Researcher: The target is a bacterial protein containing a transcriptional coactivator p15 (PC4) C-terminal domain.

Its sequence is: MKQVAQLDVTDNKRLVLSIGEFRGAERVDLRQYVKVKDTDEYIPTPKGINFSAEWIDDFVKMVEKLKEN

The starting antibody Fv, numbered sequentially along each chain, is: VH: EVQLVQSGAEVKKPGSSVKVSCKASGYTFTDHAISWVRQAPGQGLEWMGVIIPKIDETNYAQKFQGRVTITADESTSTAYMELSSLRSEDTAVYYCAREKSRNKPGFLYWGQGTLVTVSS VL: NFMLTQPHSVSESPGKTVTISCTRSSGSITDSYVQWYQQRPGSAPTTVIYEDDKRFSGVPDRFSGSIDSSSNSASLTISGLKTEDEADYYCQSADPNTWPAVFGGGTKLTVL

In silico complex, binder last:
Amino acid sequence: MKQVAQLDVTDNKRLVLSIGEFRGAERVDLRQYVKVKDTDEYIPTPKGINFSAEWIDDFVKMVEKLKEN
Amino acid sequence: EVQLVQSGAEVKKPGSSVKVSCKASGYTFTDHAISWVRQAPGQGLEWMGVIIPKIDETNYAQKFQGRVTITADESTSTAYMELSSLRSEDTAVYYCAREKSRNKPGFLYWGQGTLVTVSS
Amino acid sequence: NFMLTQPHSVSESPGKTVTISCTRSSGSITDSYVQWYQQRPGSAPTTVIYEDDKRFSGVPDRFSGSIDSSSNSASLTISGLKTEDEADYYCQSADPNTWPAVFGGGTKLTVL
């Protein structure tokens, strides 16, 4: 998985957007990462979503609704 | 040699709690997640939840949310599963299992199982 | 959010080959890896296959795993059946979103 973007939520938590291939299919992952104590390492947690990259345009449209009244 | 050794069988009354232990050896304890899986008599395997010891994060199956607590003690390389408000349908063998990675299901090693019997 | 369906039982003679299916109800079988566990009567499960087709340490090469995306299923194939192969077999996969383990219902293999 290649990281595309991140949002620092707290000092030890990030929301990480990633894209990558699994078995010849491109997947998008949006997931909470937590910092390992006393390191600079972040590891992914079970709090996230994973979906087919074929849905990226639909996902963007859904997110843009947050800017609309 | 990777080993997961669980605490002994328990007999419990309805409404009580049980805490089962799982002592891990043969690997670096924080490098792998530990899941708990149960099996009622004559039934299949049922995932209960997981702990990621390195970051002290848990994930529970919705069925057990609010009744199960999974913890880990790094100093003793031991994971624990506590199930509260026990009912007769909680009678089962409880297994711990080590995942192949820190944070994704897929079990390579299993504990021997702990029979918990809930009866009046 | 998905189920894994296995036949309740299968039987076959020593020396023959059996295939145990594991069909995913929604979403694709290829969304996550599939594992296979063996459980002999009165014993804990042991891992036979992980990551679709990889044999765990000590597992004979007569055990194999495969994925068929067209039928949305995984299969465990046991060739050269032996009486010690008589056991329950469980497939398992995961939801790629929140990673709960999902088990199939189990298949009782009888070697006649």
């Amino acid at each position: 998985m290649k990281q595309v973007a991140q949002l620092d939520v707290t000092d030890n938590k990030r929301l990480v957007l990633s894209i990558g291939e699994f078995r010849g299919a491109e997947r998008v992952d949006l997931r909470q990462y937590v910092k390992v104590k006393d390191t600079d390492e972040y590891i992914p947690t079970p709090k996230g979503i994973n979906f087919s990259a074929e849905w990226i345009d639909d996902f963007v449209k859904m997110v843009e609704k947050l800017k609309e009244n | 040699e990777v080993q997961l050794v669980q605490s002994g069988a328990e007999v419990k009354k309805p409404g009580s709690s049980v805490k089962v232990s799982c002592k891990a050896s043969g690997y670096t304890f924080t490098d792998h997640a530990i899941s708990w899986v149960r099996q009622a008599p004559g039934q299949g395997l049922e995932w209960m939840g997981v702990i990621i010891p390195k970051i002290d994060e848990t994930n529970y199956a919705q069925k057990f949310q609010g009744r199960v607590t999974i913890t880990a003690d790094e100093s003793t390389s031991t994971a624990y599963m506590e199930l509260s408000s026990l009912r007769s349908e909680d009678t089962a063998v409880y297994y711990c299992a080590r995942e192949k990675s820190r944070n994704k299901p897929g079990f390579l090693y299993w504990g021997q199982g702990t029979l918990v019997t809930v009866s009046s | 959010n998905f189920m894994l369906t296995q036949p309740h039982s299968v039987s076959e003679s020593p020396g023959k080959t059996v295939t145990i299916s594991c069909t995913r109800s929604s979403g694709s079988i290829t969304d996550s890896y599939v594992q296979w566990y063996q459980q002999r009567p009165g014993s804990a499960p042991t891992t036979v296959i992980y990551e679709d087709d990889k044999r765990f340490s000590g597992v004979p090469d007569r055990f194999s795993g495969s994925i068929d995306s067209s039928s949305n299923s995984a299969s465990l194939t046991i060739s050269g059946l032996k009486t010690e192969d008589e056991a329950d077999y469980y497939c398992q996969s995961a939801d790629p979103n929140t990673w709960p383990a999902v088990f199939g219902g189990g298949t009782k293999l009888t070697v006649l």

Modeller: All the structures and outcomes here are predictions from models, and none has been tested by experiment.

Researcher: The first round makes heavy-chain I55W, in CDR-H2. How does it fare?

Modeller: It scores far below the starting design, which remains the running best. Heavy-chain Ile55 rests against a hydrophobic patch formed by target Val34, Val36 and Ile43. With tryptophan there, the complex has no reliable predicted arrangement, so there are no new contacts to read. Tryptophan is hydrophobic too, but its rigid double ring is probably too large for the space.

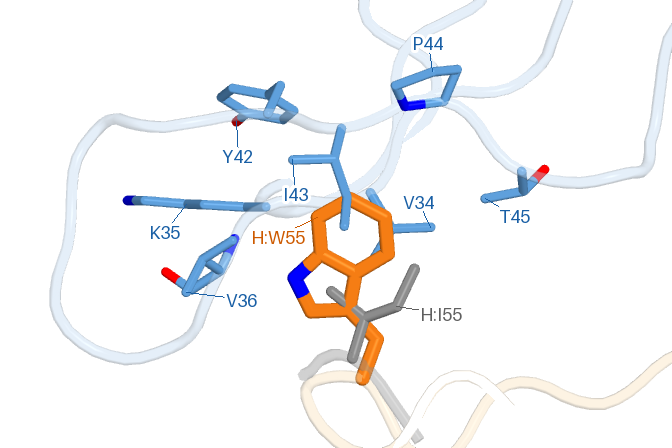
Heavy-chain I55W is laid onto the earlier pose near target Val34, Val36 and Ile43, with the old side chain gray, the new one orange and target residues blue. Throughout, dashed lines are the polar contacts of just the one model drawn; the discussion ignores those that don't recur across predictions.

Researcher: What about light-chain T30M, in CDR-L1?

Modeller: That is predicted to be advantageous and becomes the running best. Light-chain Thr30 makes a backbone hydrogen bond to target Arg23, whereas methionine packs against that arginine instead. Arginine has a long stem and a flat charged head, and a flexible nonpolar side chain can lie along either. That packing may account for the gain.

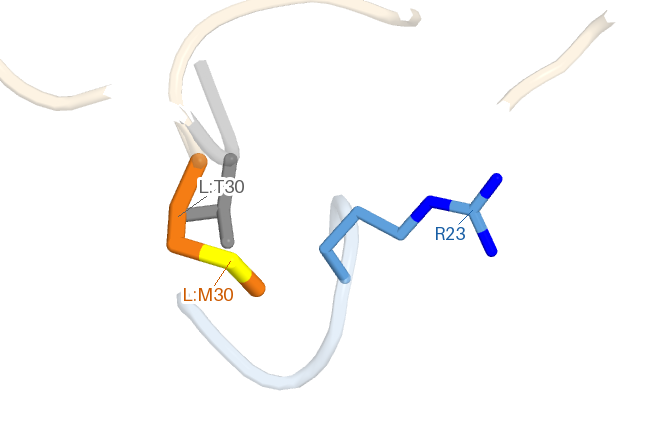
Light-chain T30M is shown beside target Arg23.

Researcher: With light-chain Met30 carried forward, what does heavy-chain I55N do?

Modeller: It is predicted to be severely damaging and is dropped. Where isoleucine covers target Val34, Val36 and Ile43, the asparagine variant cannot be placed on the target with confidence. Asparagine is near isoleucine in size, but its amide wants hydrogen-bond partners that these side chains cannot offer. Taken with tryptophan, this suggests that the position needs both nonpolar character and moderate bulk.

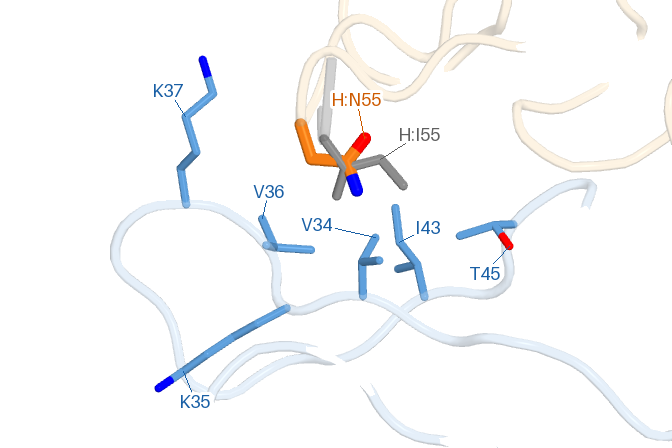
Heavy-chain I55N appears with target residues including Val34, Val36 and Ile43.

Researcher: How does light-chain W99Y, in CDR-L3, compare?

Modeller: It scores below the running best. Light-chain Trp99 lies against target Arg31, Pro44, Thr45 and Pro46, while tyrosine only grazes Pro46. Nearby, light-chain Pro96 also loses its backbone hydrogen bond to target Arg31 and its packing on target Asn50. A single aromatic ring seems unable to span the surface that the indole covers, so tryptophan stays.

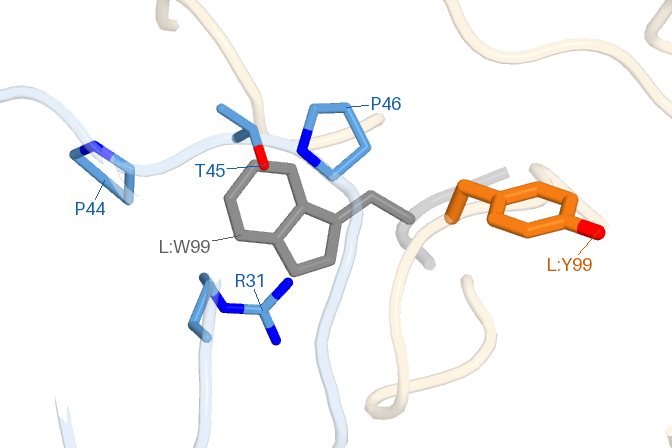
Light-chain W99Y is drawn with target Arg31, Pro44, Thr45 and Pro46.

Researcher: And light-chain D53S, in CDR-L2?

Modeller: It is predicted to be tolerated, scoring about level with the running best, and is not adopted. Neither aspartate nor serine keeps a steady contact with the target, which fits the neutral result. Light-chain Tyr33 stops packing against target Arg23, but at no evident cost.

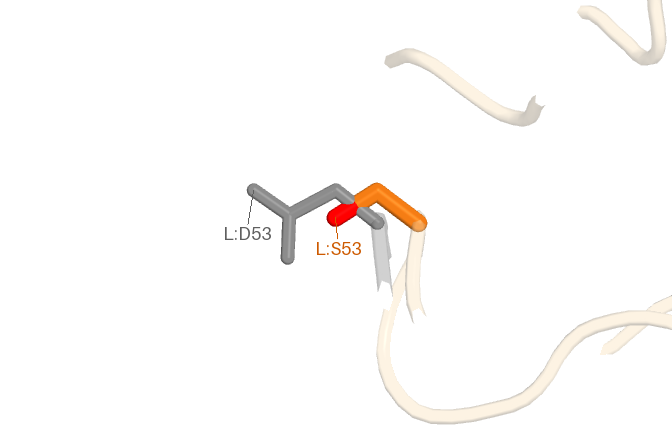
Light-chain D53S is shown with no target residue close enough to draw.

Researcher: This round makes heavy-chain N59V, in CDR-H2. What happens?

Modeller: The variant scores below the running best, so asparagine is kept. Both side chains sit against target Pro46, and the contacts do not explain the difference. Valine branches close to the backbone and lacks the amide, so shape or polarity could matter, but that is conjecture.

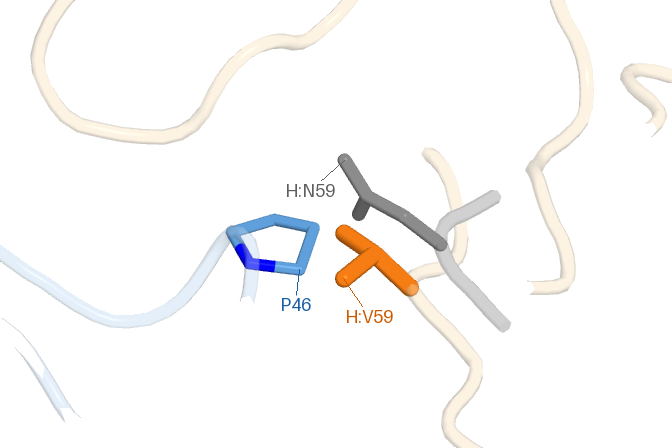
Heavy-chain N59V is seen next to target Pro46.

Researcher: What comes of light-chain M30L?

Modeller: Leucine is predicted to be tolerated, with much the same result as methionine, which stays in the running best. It preserves the packing against target Arg23 and adds a backbone hydrogen bond to it. Threonine has such a bond too, so the three residues together suggest that nonpolar packing matters more here than the hydrogen bond.

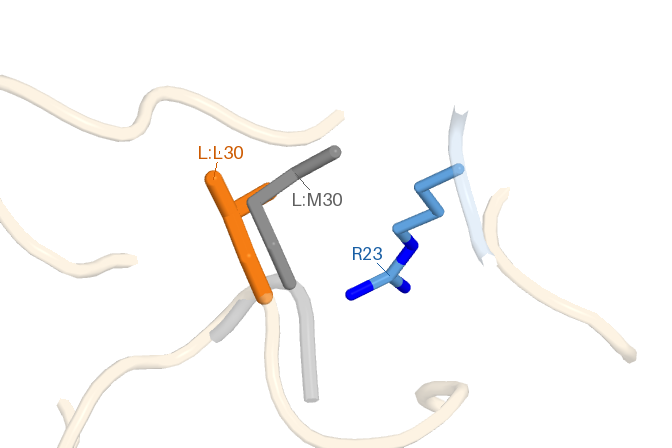
Light-chain M30L is pictured with target Arg23.

Researcher: Where does light-chain D52Y, in CDR-L2, land?

Modeller: It scores far below the running best and is discarded. Light-chain Asp52 forms a salt bridge with target Arg23, and the tyrosine variant yields no trustworthy model of the complex. Tyrosine removes the negative charge and introduces a bulky ring. Either could be responsible, and this one mutation cannot separate them.

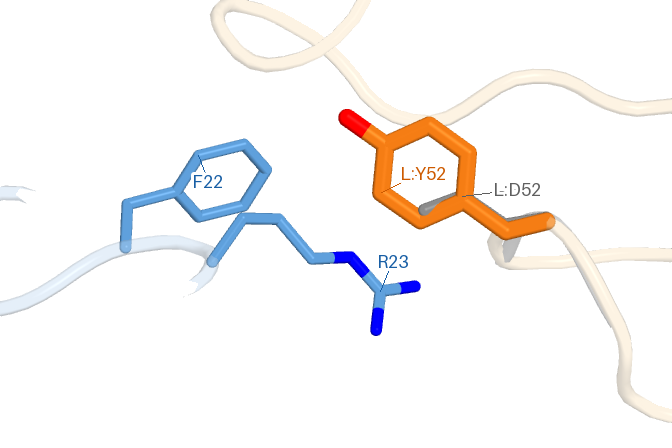
Light-chain D52Y is overlaid on the earlier pose beside target Phe22 and Arg23.

Researcher: What is the prediction for light-chain W99E?

Modeller: It is predicted to be damaging, so the running best is unchanged. Glutamate holds no lasting contact with the target, giving up the tryptophan's packing on target Arg31 and Pro44 through Pro46. Light-chain Tyr33 also comes off target Arg23, and light-chain Asn97 loses its backbone hydrogen bond to target Arg31. An acid might be expected to pair with Arg31, but no salt bridge appears. As with tyrosine, the missing feature is probably the broad ring surface.

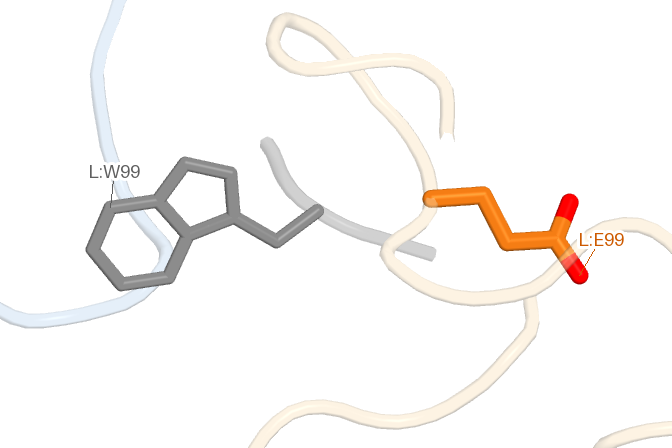
Light-chain W99E is shown with the old binder laid onto the new pose and no target residue near enough to draw.

Researcher: How about its CDR-L3 neighbour, with light-chain T98N?

Modeller: That scores below the running best and is not kept. Threonine brushes target Pro46 and Gly48, and asparagine brushes only Pro46. The larger changes are on either side: light-chain Asn97 loses its backbone hydrogen bond to target Arg31, and light-chain Trp99 no longer rests on target Arg31 or Pro44. This position may help shape the loop so that its neighbours can reach the target.

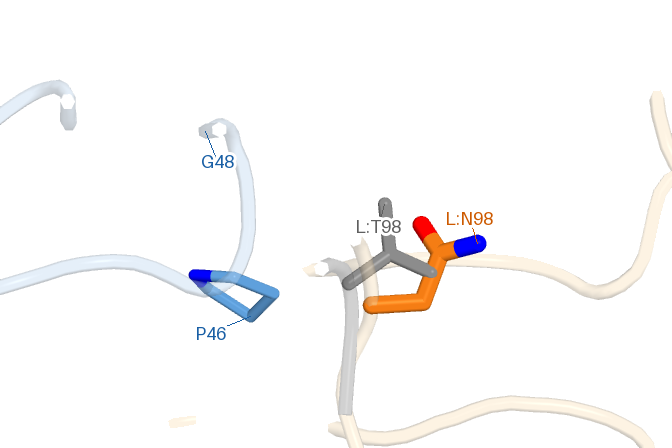
Light-chain T98N is drawn near target Pro46 and Gly48.

Researcher: What does heavy-chain R102N, in CDR-H3, do?

Modeller: It scores above the running best and takes its place. Heavy-chain Arg102 makes a salt bridge with target Glu41 and leans on target Ile43, while asparagine has only a glancing contact with Ile43. Those losses do not explain a gain. Perhaps the shorter side chain lets the loop settle more easily, but in any case this salt bridge looks dispensable.

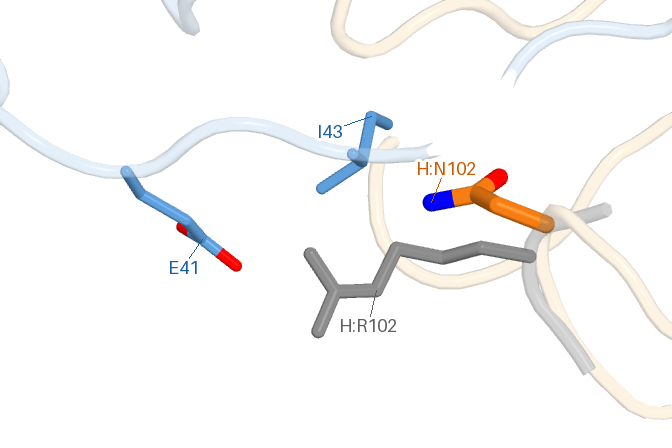
Heavy-chain R102N appears alongside target Glu41 and Ile43.

Researcher: The running best now carries light-chain T30M + heavy-chain R102N. How does light-chain D53S behave on that background?

Modeller: It is again predicted to be tolerated, with no real change, and aspartate stays. Neither residue engages the target steadily. The same result on two backgrounds suggests that this charge matters little, even though it lies next to the salt bridge made by light-chain Asp52.

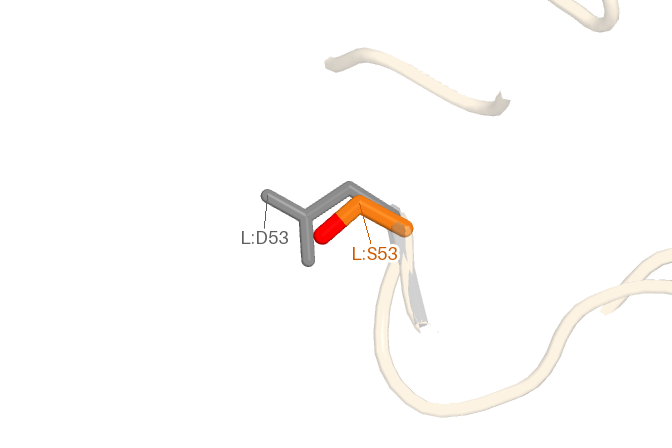
Light-chain D53S is pictured without target residues, as none lies close enough.

Researcher: And light-chain T98S?

Modeller: It scores about the same as the running best, which keeps threonine. Serine makes the same faint contacts with target Pro46 and Gly48. Both residues are small and carry a hydroxyl, so threonine's extra methyl group appears to contribute little.

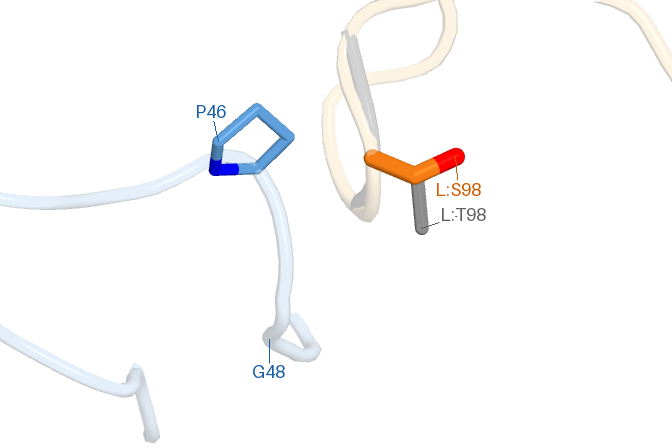
Light-chain T98S is shown with target Pro46 and Gly48.

Researcher: What about light-chain T98N, now that heavy-chain Asn102 is present?

Modeller: It is predicted to be damaging here as well and is set aside. This time asparagine retains the light touch on both target Pro46 and Gly48, yet light-chain Asn97 again loses its backbone hydrogen bond to target Arg31. That loss accompanies asparagine in both rounds and is absent with serine, suggesting that a small hydroxyl side chain better supports the local backbone.

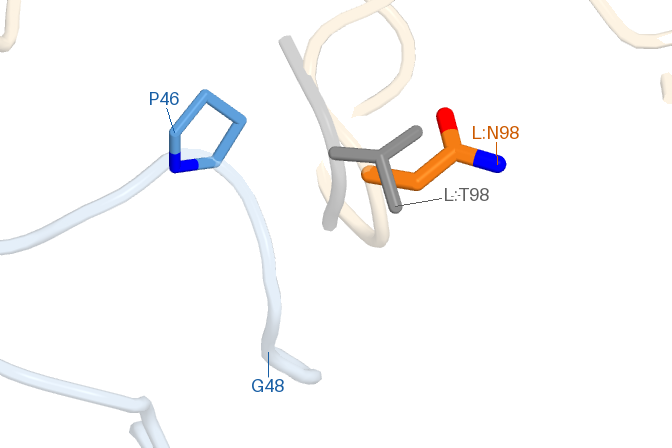
Light-chain T98N is seen beside target Pro46 and Gly48.

Researcher: How does light-chain N97E, also in CDR-L3, turn out?

Modeller: It scores below the running best, so asparagine remains. Light-chain Asn97 makes a backbone hydrogen bond to target Arg31, sits against target Ile49 and hydrogen-bonds to the backbone of target Asn50. Glutamate keeps the first two contacts but merely packs against Asn50. An amide can donate a hydrogen bond and a carboxylate cannot, which may be why the longer, charged residue suits this strand less well.

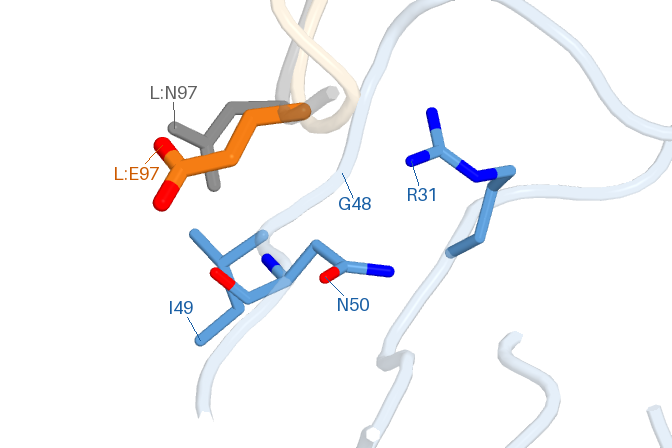
Light-chain N97E is drawn with target Arg31, Gly48, Ile49 and Asn50.

Researcher: What happens with heavy-chain N59R?

Modeller: It is predicted to be strongly damaging and is not carried forward. Arginine still packs against target Pro46 and even adds a hydrogen bond to its backbone. However, light-chain Pro96 loses its backbone hydrogen bond to target Arg31, and light-chain Trp99 loses its packing on target Arg31 and Pro44. Since that tryptophan also meets Pro46, the long arginine may disturb how CDR-L3 sits. With valine also unfavourable, the position seems to prefer something compact and polar.

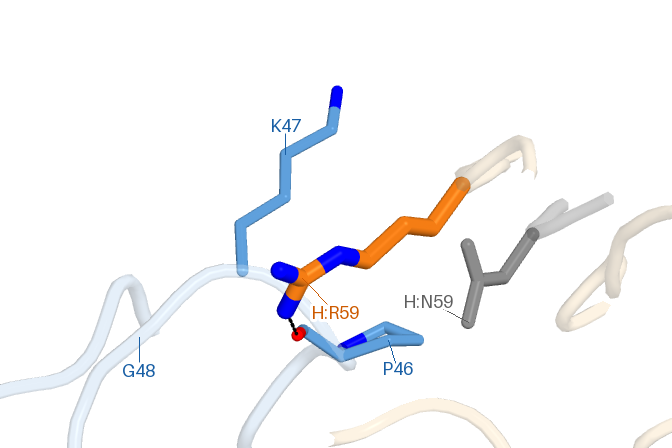
Heavy-chain N59R appears with target Pro46, Lys47 and Gly48.

Researcher: What about light-chain P100D, in CDR-L3?

Modeller: It is predicted to be advantageous and becomes the running best. Neither proline nor aspartate makes a steady target contact, so the contacts leave this unexplained. Replacing proline could relax the backbone beside light-chain Trp99, or the negative charge could complement the target's basic residues, but both ideas are inferences.

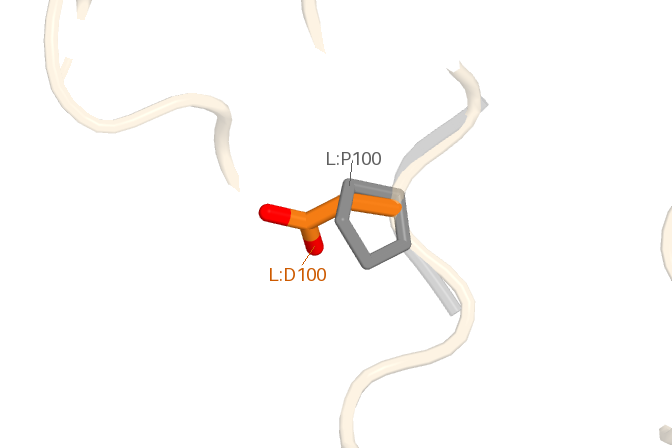
Light-chain P100D is shown with no target residue within drawing range.

Researcher: Which design ranks highest overall?

Modeller: The one carrying light-chain T30M + heavy-chain R102N + light-chain P100D. It scores far above the start, and its interface is predicted with confidence.

Its sequence is: VH: EVQLVQSGAEVKKPGSSVKVSCKASGYTFTDHAISWVRQAPGQGLEWMGVIIPKIDETNYAQKFQGRVTITADESTSTAYMELSSLRSEDTAVYYCAREKSNNKPGFLYWGQGTLVTVSS VL: NFMLTQPHSVSESPGKTVTISCTRSSGSIMDSYVQWYQQRPGSAPTTVIYEDDKRFSGVPDRFSGSIDSSSNSASLTISGLKTEDEADYYCQSADPNTWDAVFGGGTKLTVL

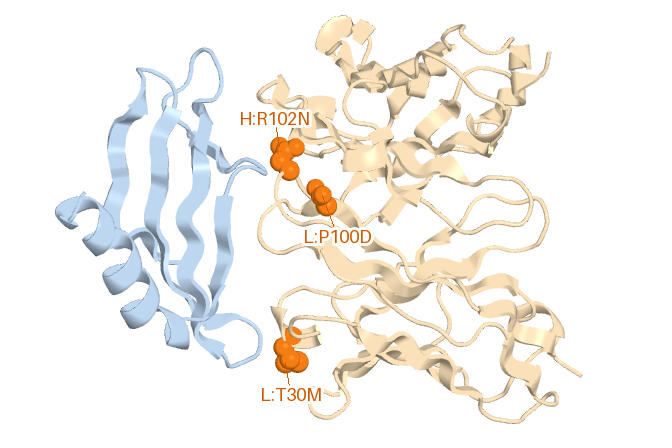
The whole final complex is shown with the target pale blue, the binder pale orange and the side chains that differ from the start as orange spheres.

Researcher: So what does this target want from a binder?

Modeller: The predictions favor a medium-sized hydrophobic residue like isoleucine at heavy-chain position 55, against target Val34, Val36 and Ile43. Around target Arg23, they favor aspartate at light-chain position 52 for the salt bridge, with methionine or leucine at light-chain position 30 for packing. In CDR-L3, they prefer the broad ring of light-chain Trp99 across target Arg31 and Pro44 through Pro46, the amide of light-chain Asn97 against the backbone of target Asn50, and threonine or serine between the two. Beside target Pro46, heavy-chain Asn59 is preferred to valine or arginine.

They also favor asparagine at heavy-chain position 102 and aspartate at light-chain position 100, although these make little or no target contact. The final model includes salt bridges from light-chain Asp31 to target Arg27 and from heavy-chain Glu57 to target Lys47, but no mutation tests their importance.

The predictions argue most strongly against a very bulky or polar residue on the hydrophobic patch, an aromatic in place of the acid facing target Arg23, and a long arginine beside target Pro46. They also discourage shrinking light-chain Trp99 or loosening the hold of CDR-L3 on target Arg31, even in exchange for a new hydrogen bond elsewhere.